Editing a nanobody against a Tox-REase-7 domain-containing protein from Actinomycetes

Target sequence: MAGVRAAGTTGESLAGIVKNTTRIPSASGKAAYRIPDELNSSVLGEVKNVGSLGYSSQIRDFHTYAVTNDLEFVLYVRPSTVFRGQLAQLEKYGGVTRVDVPGL

Starting nanobody, numbered sequentially along its chain: QVQLVESGGGLVQAGGSLRLSCAASRSISRGLIVGWYRQAPGKQRELVADISSKGSTNYADSVKGRFTIARDNAKNTAYLQMNSLKPEDTAVYYCNAHAYLLPLGDLWGQGTQVTVSS

Folding the sequences together gives this model.
């Protein structure tokens, strides 16, 4: 299905995760709730199919929930994605785990 | 809820060594930074060293090359090995655990006294 990637292949399937539909609180208050792409007993994960990524209110809300619930905070990104600013520092400190997903 | 208990402080001669331990009562959560701070009388509390969940370390300039921080995940414990101690290292040493960038989980131990005699 490589030829239907943009329309038929989701980032979740490329990342090998089971899509989550459970809502979590937005601790920042910038949204009514958040829906991380992956949420299980050990991981909060989110697919970010972008060229660069910063520490947005969405990312902060996911990070907050992961810490509060003793979950690994994972971002599935392009091999080429550049983490900017505070998100780059968070990764260096181990507060978020970067997973490169070829084909995003 | 995480509780932190420091141990290993005491009186030591200059040039000597001490090993501080910080035991957490529960799993140190993923993404927490565990660190050691110190406060001497009349001074502000200052970072000595910290260690991320990935093992990445950061040291104050005044202790680089003399102090080593480590983490034992099986025991939920962080250690500060202090070598070549100087009288200037005399302080109460506090263990801390926190999440970088978040106002959450700023957890402090009760402190352990380190006194370095000349």
């Amino acid at each position: 299905m490589a030829g239907v990637r943009a329309a038929g292949t989701t980032g979740e399937s490329l990342a090998g995760i089971v899509k989550n539909t459970t809502r979590i609180p937005s601790a920042s208050g910038k949204a009514a709730y958040r829906i991380p792409d992956e949420l299980n007993s050990s991981v909060l994960g989110e697919v970010k199919n972008v060229g660069s990524l910063g520490y947005s209110s969405q990312i902060r809300d996911f990070h907050t929930y992961a810490v509060t619930n003793d979950l690994e905070f994972v971002l599935y990104v392009r091999p080429s994605t550049v983490f900017r600013g505070q998100l780059a520092q968070l990764e260096k400190y181990g507060g978020v785990t970067r997973v490169d997903v070829p084909g995003l | 809820q995480v509780q932190l208990v420091e141990s290993g402080g005491g009186l030591v001669q200059a040039g000597g060594s001490l090993r501080l331990s910080c035991a957490a009562s529960r799993s140190i959560s993923r993404g927490l930074i565990v660190g050691w701070y110190r406060q001497a009388p009349g001074k502000q509390r200052e970072l000595v060293a910290d260690i991320s969940s990935k093992g990445s370390t950061n040291y104050a300039d005044s202790v680089k090359g003399r102090f080593t921080i480590a983490r034992d995940n099986a025991k939920n414990t962080a250690y500060l090995q202090m070598n070549s101690l100087k009288p200037e290292d005399t302080a109460v040493y506090y263990c801390n655990a926190h999440a970088y960038l978040l106002p959450l989980g700023d957890l402090w131990g009760q402190g352990t006294q380190v006194t370095v005699s000349s």

All structures and outcomes here come from computational prediction, and none has been tested experimentally.

1. The first variant makes S53V in CDR2 and L101Y in CDR3. Ser53 hydrogen-bonds to the backbone of target Gly94, while Leu101 rests against target Tyr55 and Gln86. The pair is predicted to impair binding, so the starting design remains the baseline. Tyr101 adds target Leu90 and Val53 bonds backbone to backbone with target Tyr93, but the serine's bond and several other contacts disappear, perhaps outweighing those gains.

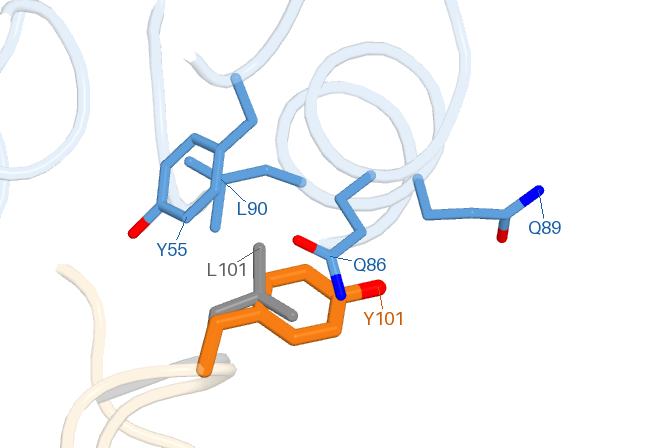
L101Y near target Tyr55, Gln86, Gln89 and Leu90, with the old side chain gray, the new one orange and the target blue. The close-ups each come from a single predicted structure, whose polar contacts are dashed; the text follows the consensus of the predictions, so the two can differ.

2. S29Y enlarges a CDR1 serine that grazes target Val67 and Asp70, and L102S replaces a CDR3 leucine lying against target Arg60, His63, Thr64 and Val67. This variant is predicted to impair binding. Tyr29 gains contact, but Ser102 only brushes Val67; a small polar side chain probably cannot cover that helical surface.

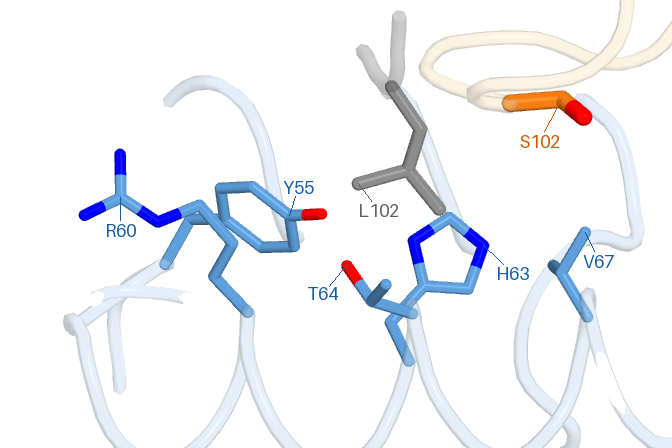
L102S near target Arg60, His63, Thr64 and Val67.

3. S56G trims a CDR2 residue that skims target Lys92, while L101R puts a charge against target Tyr55 and Gln86. The edits are predicted to impair binding. Gly56 has no lasting contact and Arg101 touches only lightly, suggesting that a flexible, charged chain fits less snugly than leucine.

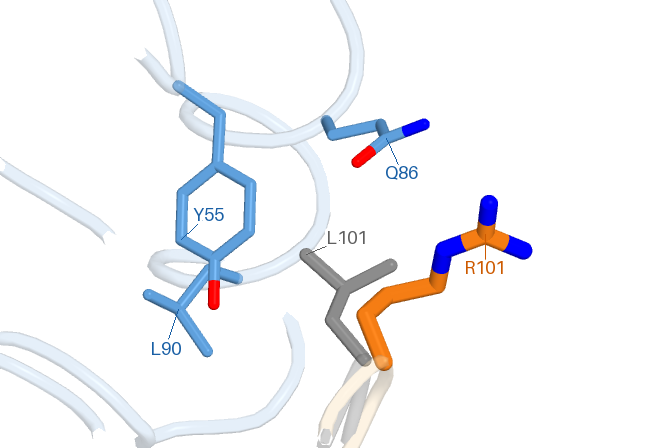
L101R near target Tyr55, Gln86 and Leu90.

4. L101I and L102H change both leucines, which together span target Tyr55, Gln86 and the Arg60 to Val67 helix. Binding is predicted to be severely impaired. No reliable bound arrangement emerges, so contacts cannot show whether isoleucine's branching or histidine's polarity matters more.

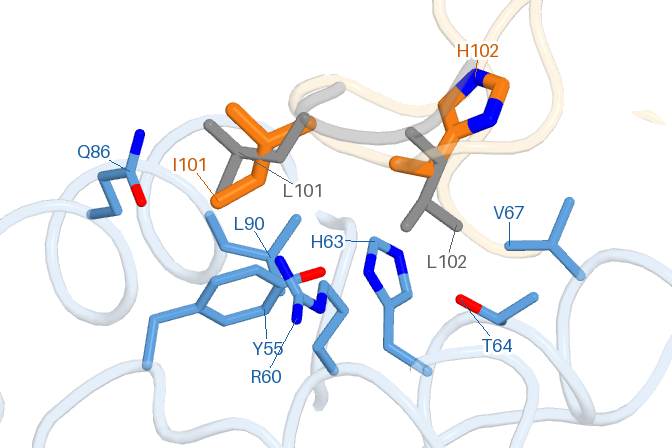
L101I and L102H near target Tyr55, Arg60, His63, Val67 and Gln86.

5. G31L adds a side chain where CDR1 brushes target Gly94 and Gly95, and L102F sets a ring against the target's Arg60 to Val67 helix. The variant is predicted to impair binding greatly. Its placement is uncertain, leaving crowding by either larger residue as only a guess.

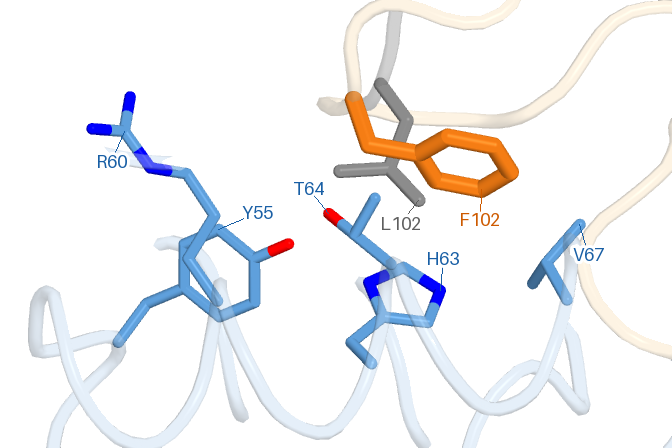
L102F near target Arg60, His63, Thr64 and Val67.

6. In CDR2, D50A removes an acid that grazes target Tyr93, and S53L replaces the serine bonded to target Gly94. Together they are predicted to impair binding sharply. There is no dependable complex to inspect, though both edits remove side chains capable of hydrogen bonding.

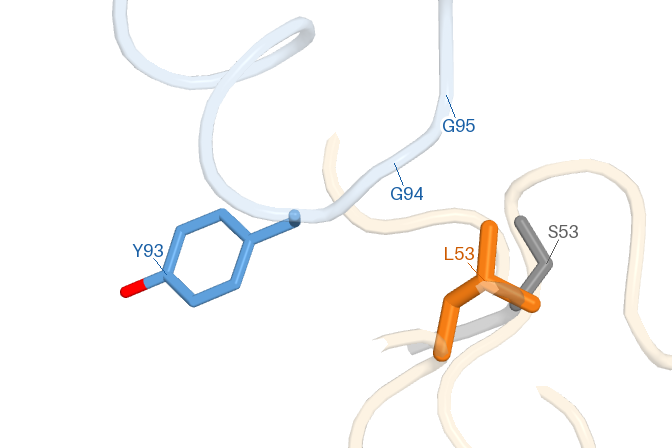
S53L near target Tyr93, Gly94 and Gly95.

7. R30I and G31H alter CDR1. Arg30 hydrogen-bonds to target Asp70 and lies along Leu71 and Glu72, while Gly31 hardly meets the target. The pair is predicted to improve binding and becomes the baseline. Ile30 keeps only Glu72, but His31 packs against target Ala66 and Val67 and bonds to the Leu71 backbone. A ring that both covers nonpolar surface and hydrogen-bonds may repay the lost contacts, including Ser53's bond to target Gly94.

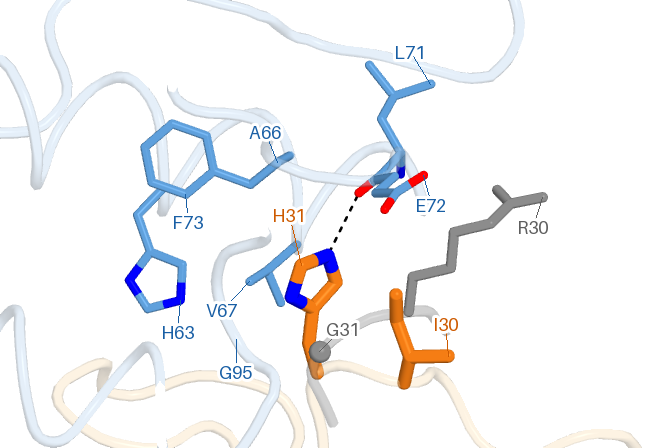
R30I and G31H near target Ala66, Val67, Leu71 and Glu72.

8. H31R replaces that histidine beside target Ala66, Val67 and Leu71, while L102A shortens the leucine on the target helix. A large impairment of binding is predicted. Arg31 merely skims target Val67 and Asp70, and Ala102 retains only Val67, so two anchors are likely weakened at once.

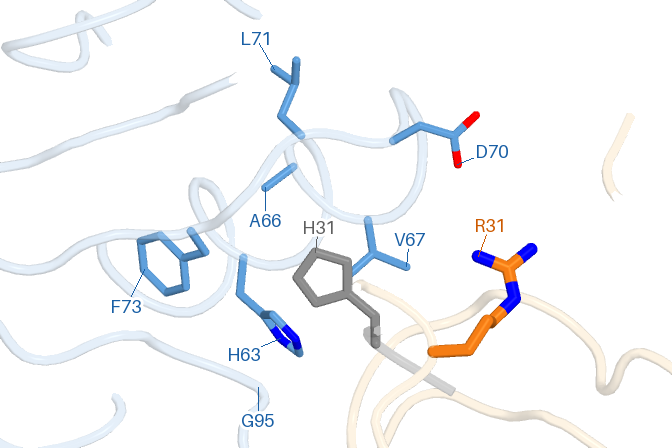
H31R near target Ala66, Val67, Asp70 and Leu71.

9. L32Y in CDR1 and G105F in CDR3 put rings at positions with no consistent target contact. These edits are predicted to improve binding, and both carry forward. Tyr32 just reaches target Val67, whereas Phe105 covers Thr64, Val67 and Thr68 as the binder's Leu104 gives up Val67. Burying the target's valine and threonine methyl groups is a plausible source of the gain.

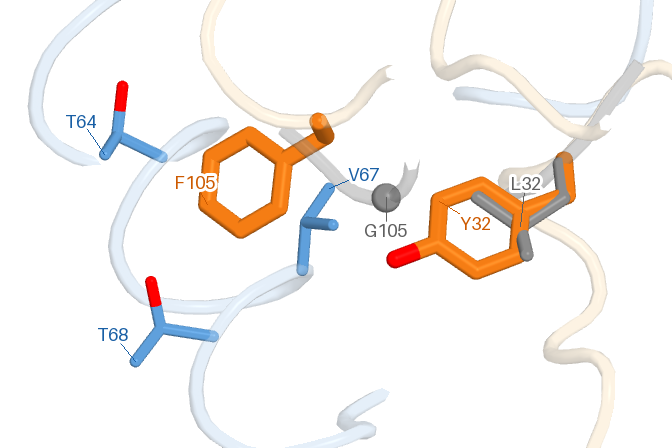
G105F and L32Y near target Thr64, Val67 and Thr68.

10. I33Y enlarges the CDR1 residue against target Tyr93, and L102Y the one against target Arg60, His63 and Val67. They are predicted to impair binding heavily. The nanobody has no trustworthy placement; these already occupied sites may lack room for rings.

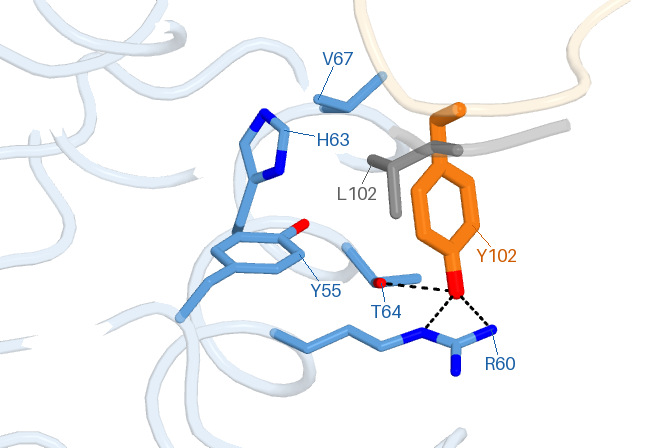
L102Y near target Arg60, His63, Thr64 and Val67.

11. S56V changes a serine with no stable contact, and A99V a CDR3 alanine that now only grazes target Val67. This combination is predicted to improve binding and is the new baseline. Val56 meets target Lys92 and Tyr93, Val99 presses on target Val67, and the binder's Ser52 and Lys54 gain contacts with Tyr93. Modest nonpolar additions seem to fill gaps on both sides of the interface.

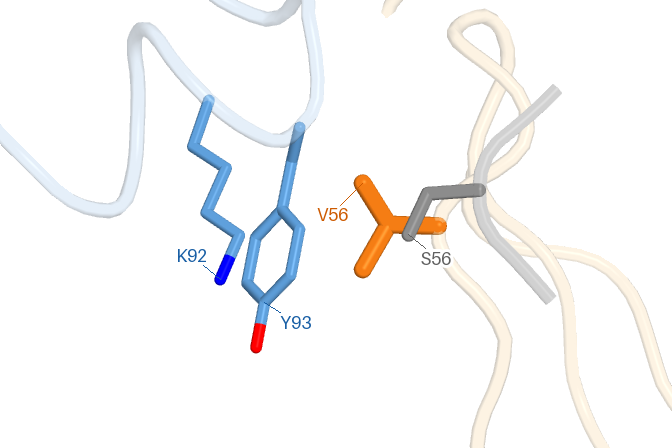
S56V near target Lys92 and Tyr93.

12. I30R restores arginine where isoleucine skims target Glu72 and Gly94, while S52A removes a CDR2 hydroxyl bonded to the backbone of target Tyr93. Binding is predicted to be essentially unchanged, and the baseline stays. Arg30 forms a salt bridge with target Asp70; Ala52 still touches Tyr93, and the binder's Ser53 and Lys54 bond to it through their backbones. Gains and losses may cancel, or neither edit may matter much.

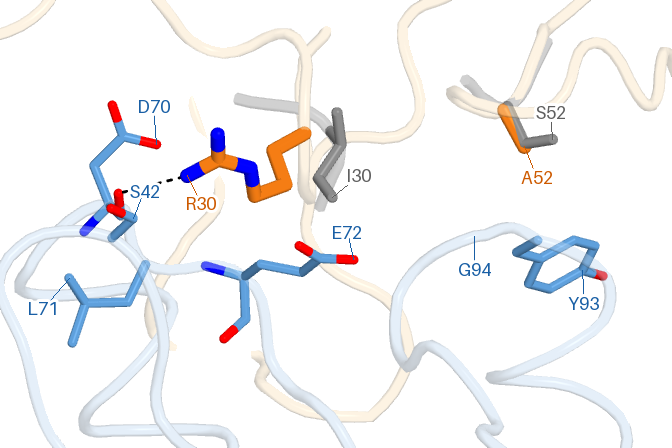
I30R and S52A near target Asp70, Leu71, Glu72 and Tyr93.

13. L102H and F105Y add polarity to two residues that share target Thr64 and Val67. The variant is predicted to impair binding. His102 loses target Arg60 and Val67, and Tyr105 bonds to target Thr68 but leaves Thr64. New polar contacts, here and elsewhere, apparently do not replace the lost nonpolar packing.

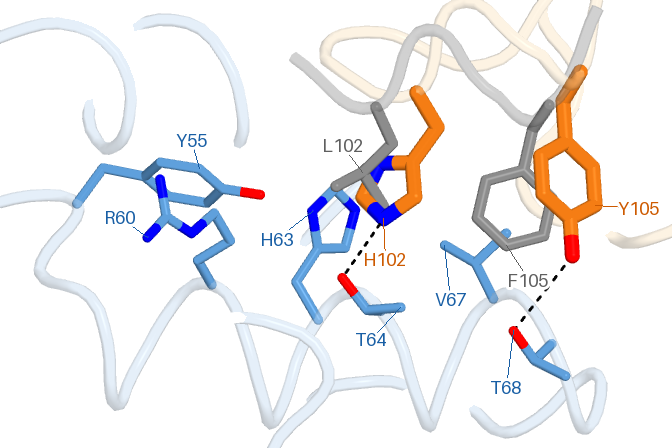
L102H and F105Y near target Arg60, His63, Thr64, Val67 and Thr68.

14. S52V replaces the serine bonded to target Tyr93, and Y100V shrinks a CDR3 ring lying on target Gln89, Leu90 and Tyr93. These changes are predicted to impair binding. Val52 scarcely touches Tyr93, Val100 falls short of Gln89, and the binder's Lys54 and Val56 shed contacts, suggesting a looser hold around Tyr93.

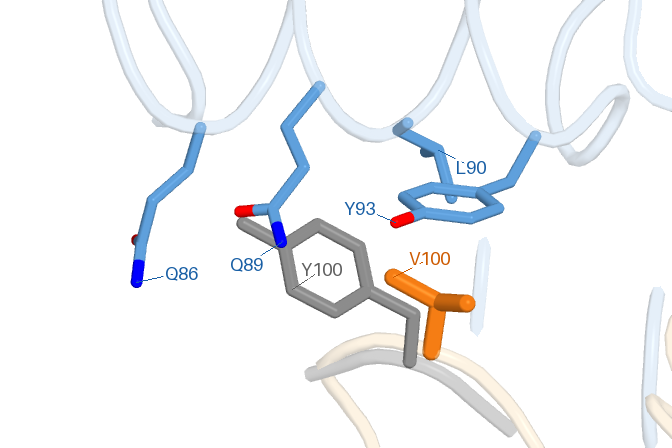
Y100V near target Gln89, Leu90 and Tyr93.

15. K54W swaps the CDR2 lysine along target Tyr93 and Gly94, and F105M the ring over target Thr64, Val67 and Thr68. The prediction is for greatly impaired binding. Trp54 touches target Gly94 and Gly95 but not Tyr93, and Met105 only brushes Val67. Methionine is nonpolar but may lack the broad face this patch favors.

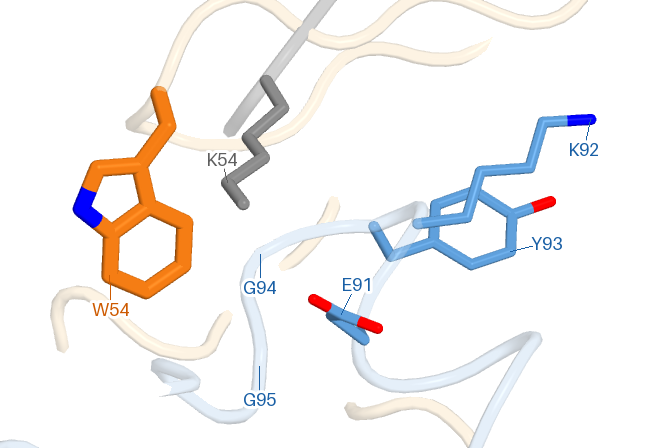
K54W near target Tyr93, Gly94 and Gly95.

16. Y100R changes the tyrosine on target Gln89, Leu90 and Tyr93, while L102V shortens the leucine spanning target Arg60 to Val67. Binding is predicted to be strongly impaired. Arg100 keeps the same partners, though it brings charge beside Leu90. Val102 just skims target His63 and Val67, probably lacking leucine's reach.

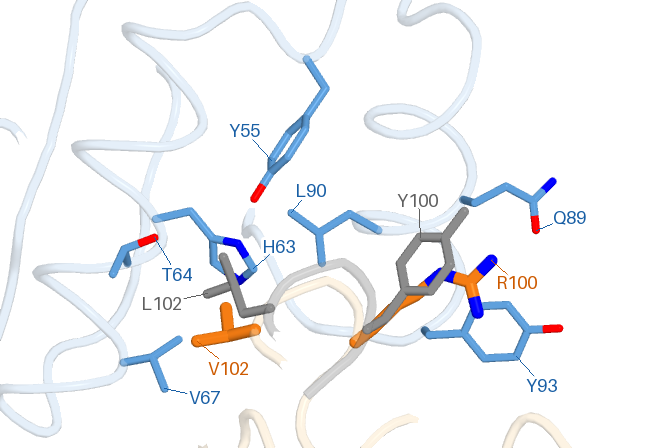
Y100R and L102V near target His63, Val67, Gln89, Leu90 and Tyr93.

17. Y32S removes the ring grazing target Val67, and S53T adds a methyl to a serine now bonded to the backbone of target Tyr93. The two are predicted to impair binding. Neither new residue holds a contact, and His31 loses a bond it makes in the baseline to target Gly95. Even small changes may shift these loops.

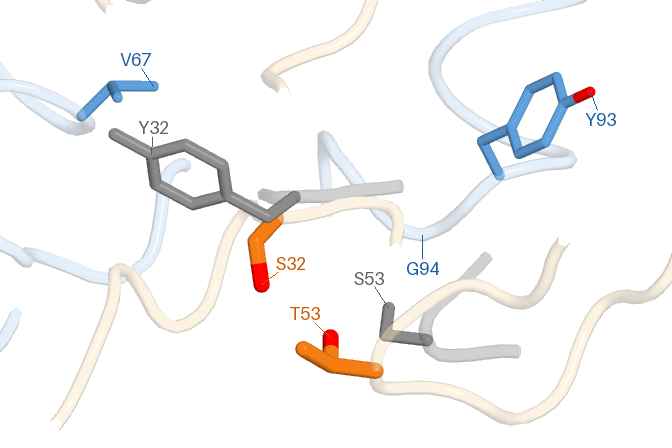
S53T and Y32S near target Val67, Tyr93 and Gly94.

18. H31F replaces the histidine bonded to the backbones of target Leu71 and Gly95, and L101H the leucine against target Tyr55 and Gln86. This variant is predicted to impair binding severely. With no credible complex the cause is unclear, although phenylalanine cannot make histidine's side-chain hydrogen bonds.

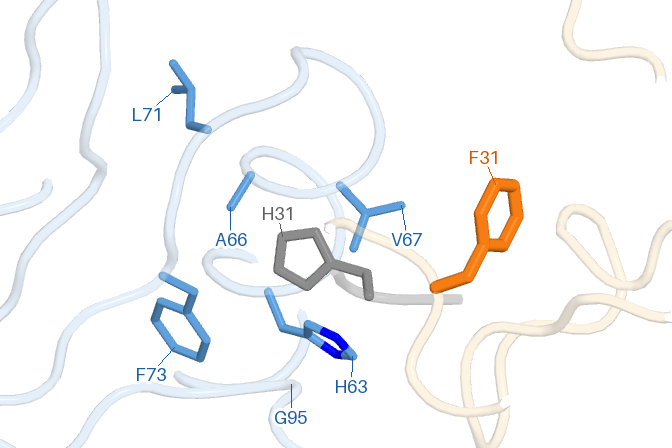
H31F near target Ala66, Val67, Leu71 and Gly95.

The best design is variant 11, carrying R30I, G31H, L32Y, S56V, A99V and G105F. It is predicted to bind far better than the start, with a confidently modelled interface.

Final sequence: QVQLVESGGGLVQAGGSLRLSCAASRSISIHYIVGWYRQAPGKQRELVADISSKGVTNYADSVKGRFTIARDNAKNTAYLQMNSLKPEDTAVYYCNAHVYLLPLFDLWGQGTQVTVSS

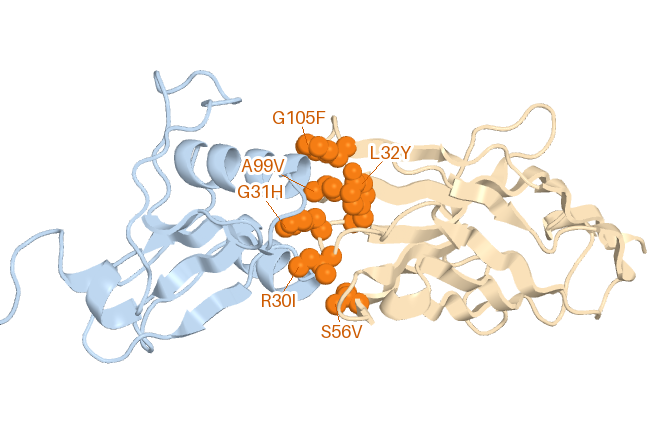
The final complex, with the target pale blue, the binder pale orange and side chains that differ from the start as orange spheres.

The predictions favor nonpolar cover on the target helix around Val67: leucine at binder position 102, valine at 99 and phenylalanine at 105. Beside them, His31 combines packing with hydrogen bonds to the target backbone, and Leu101 meets target Tyr55 and Gln86. Around target Tyr93, they favor Ile33, Lys54, Val56 and Tyr100 for packing, and small residues at 52 and 53, where serines can bond to its backbone. Position 30 appears more forgiving.

They disfavor replacing Leu101 or Leu102, putting larger or branched side chains at 52 or 53, and trading packing for polar contacts on the helix. Because every variant pairs two edits, these single-position preferences remain inferences. The predicted gains all involve adding side-chain bulk where the binder had made little or no contact.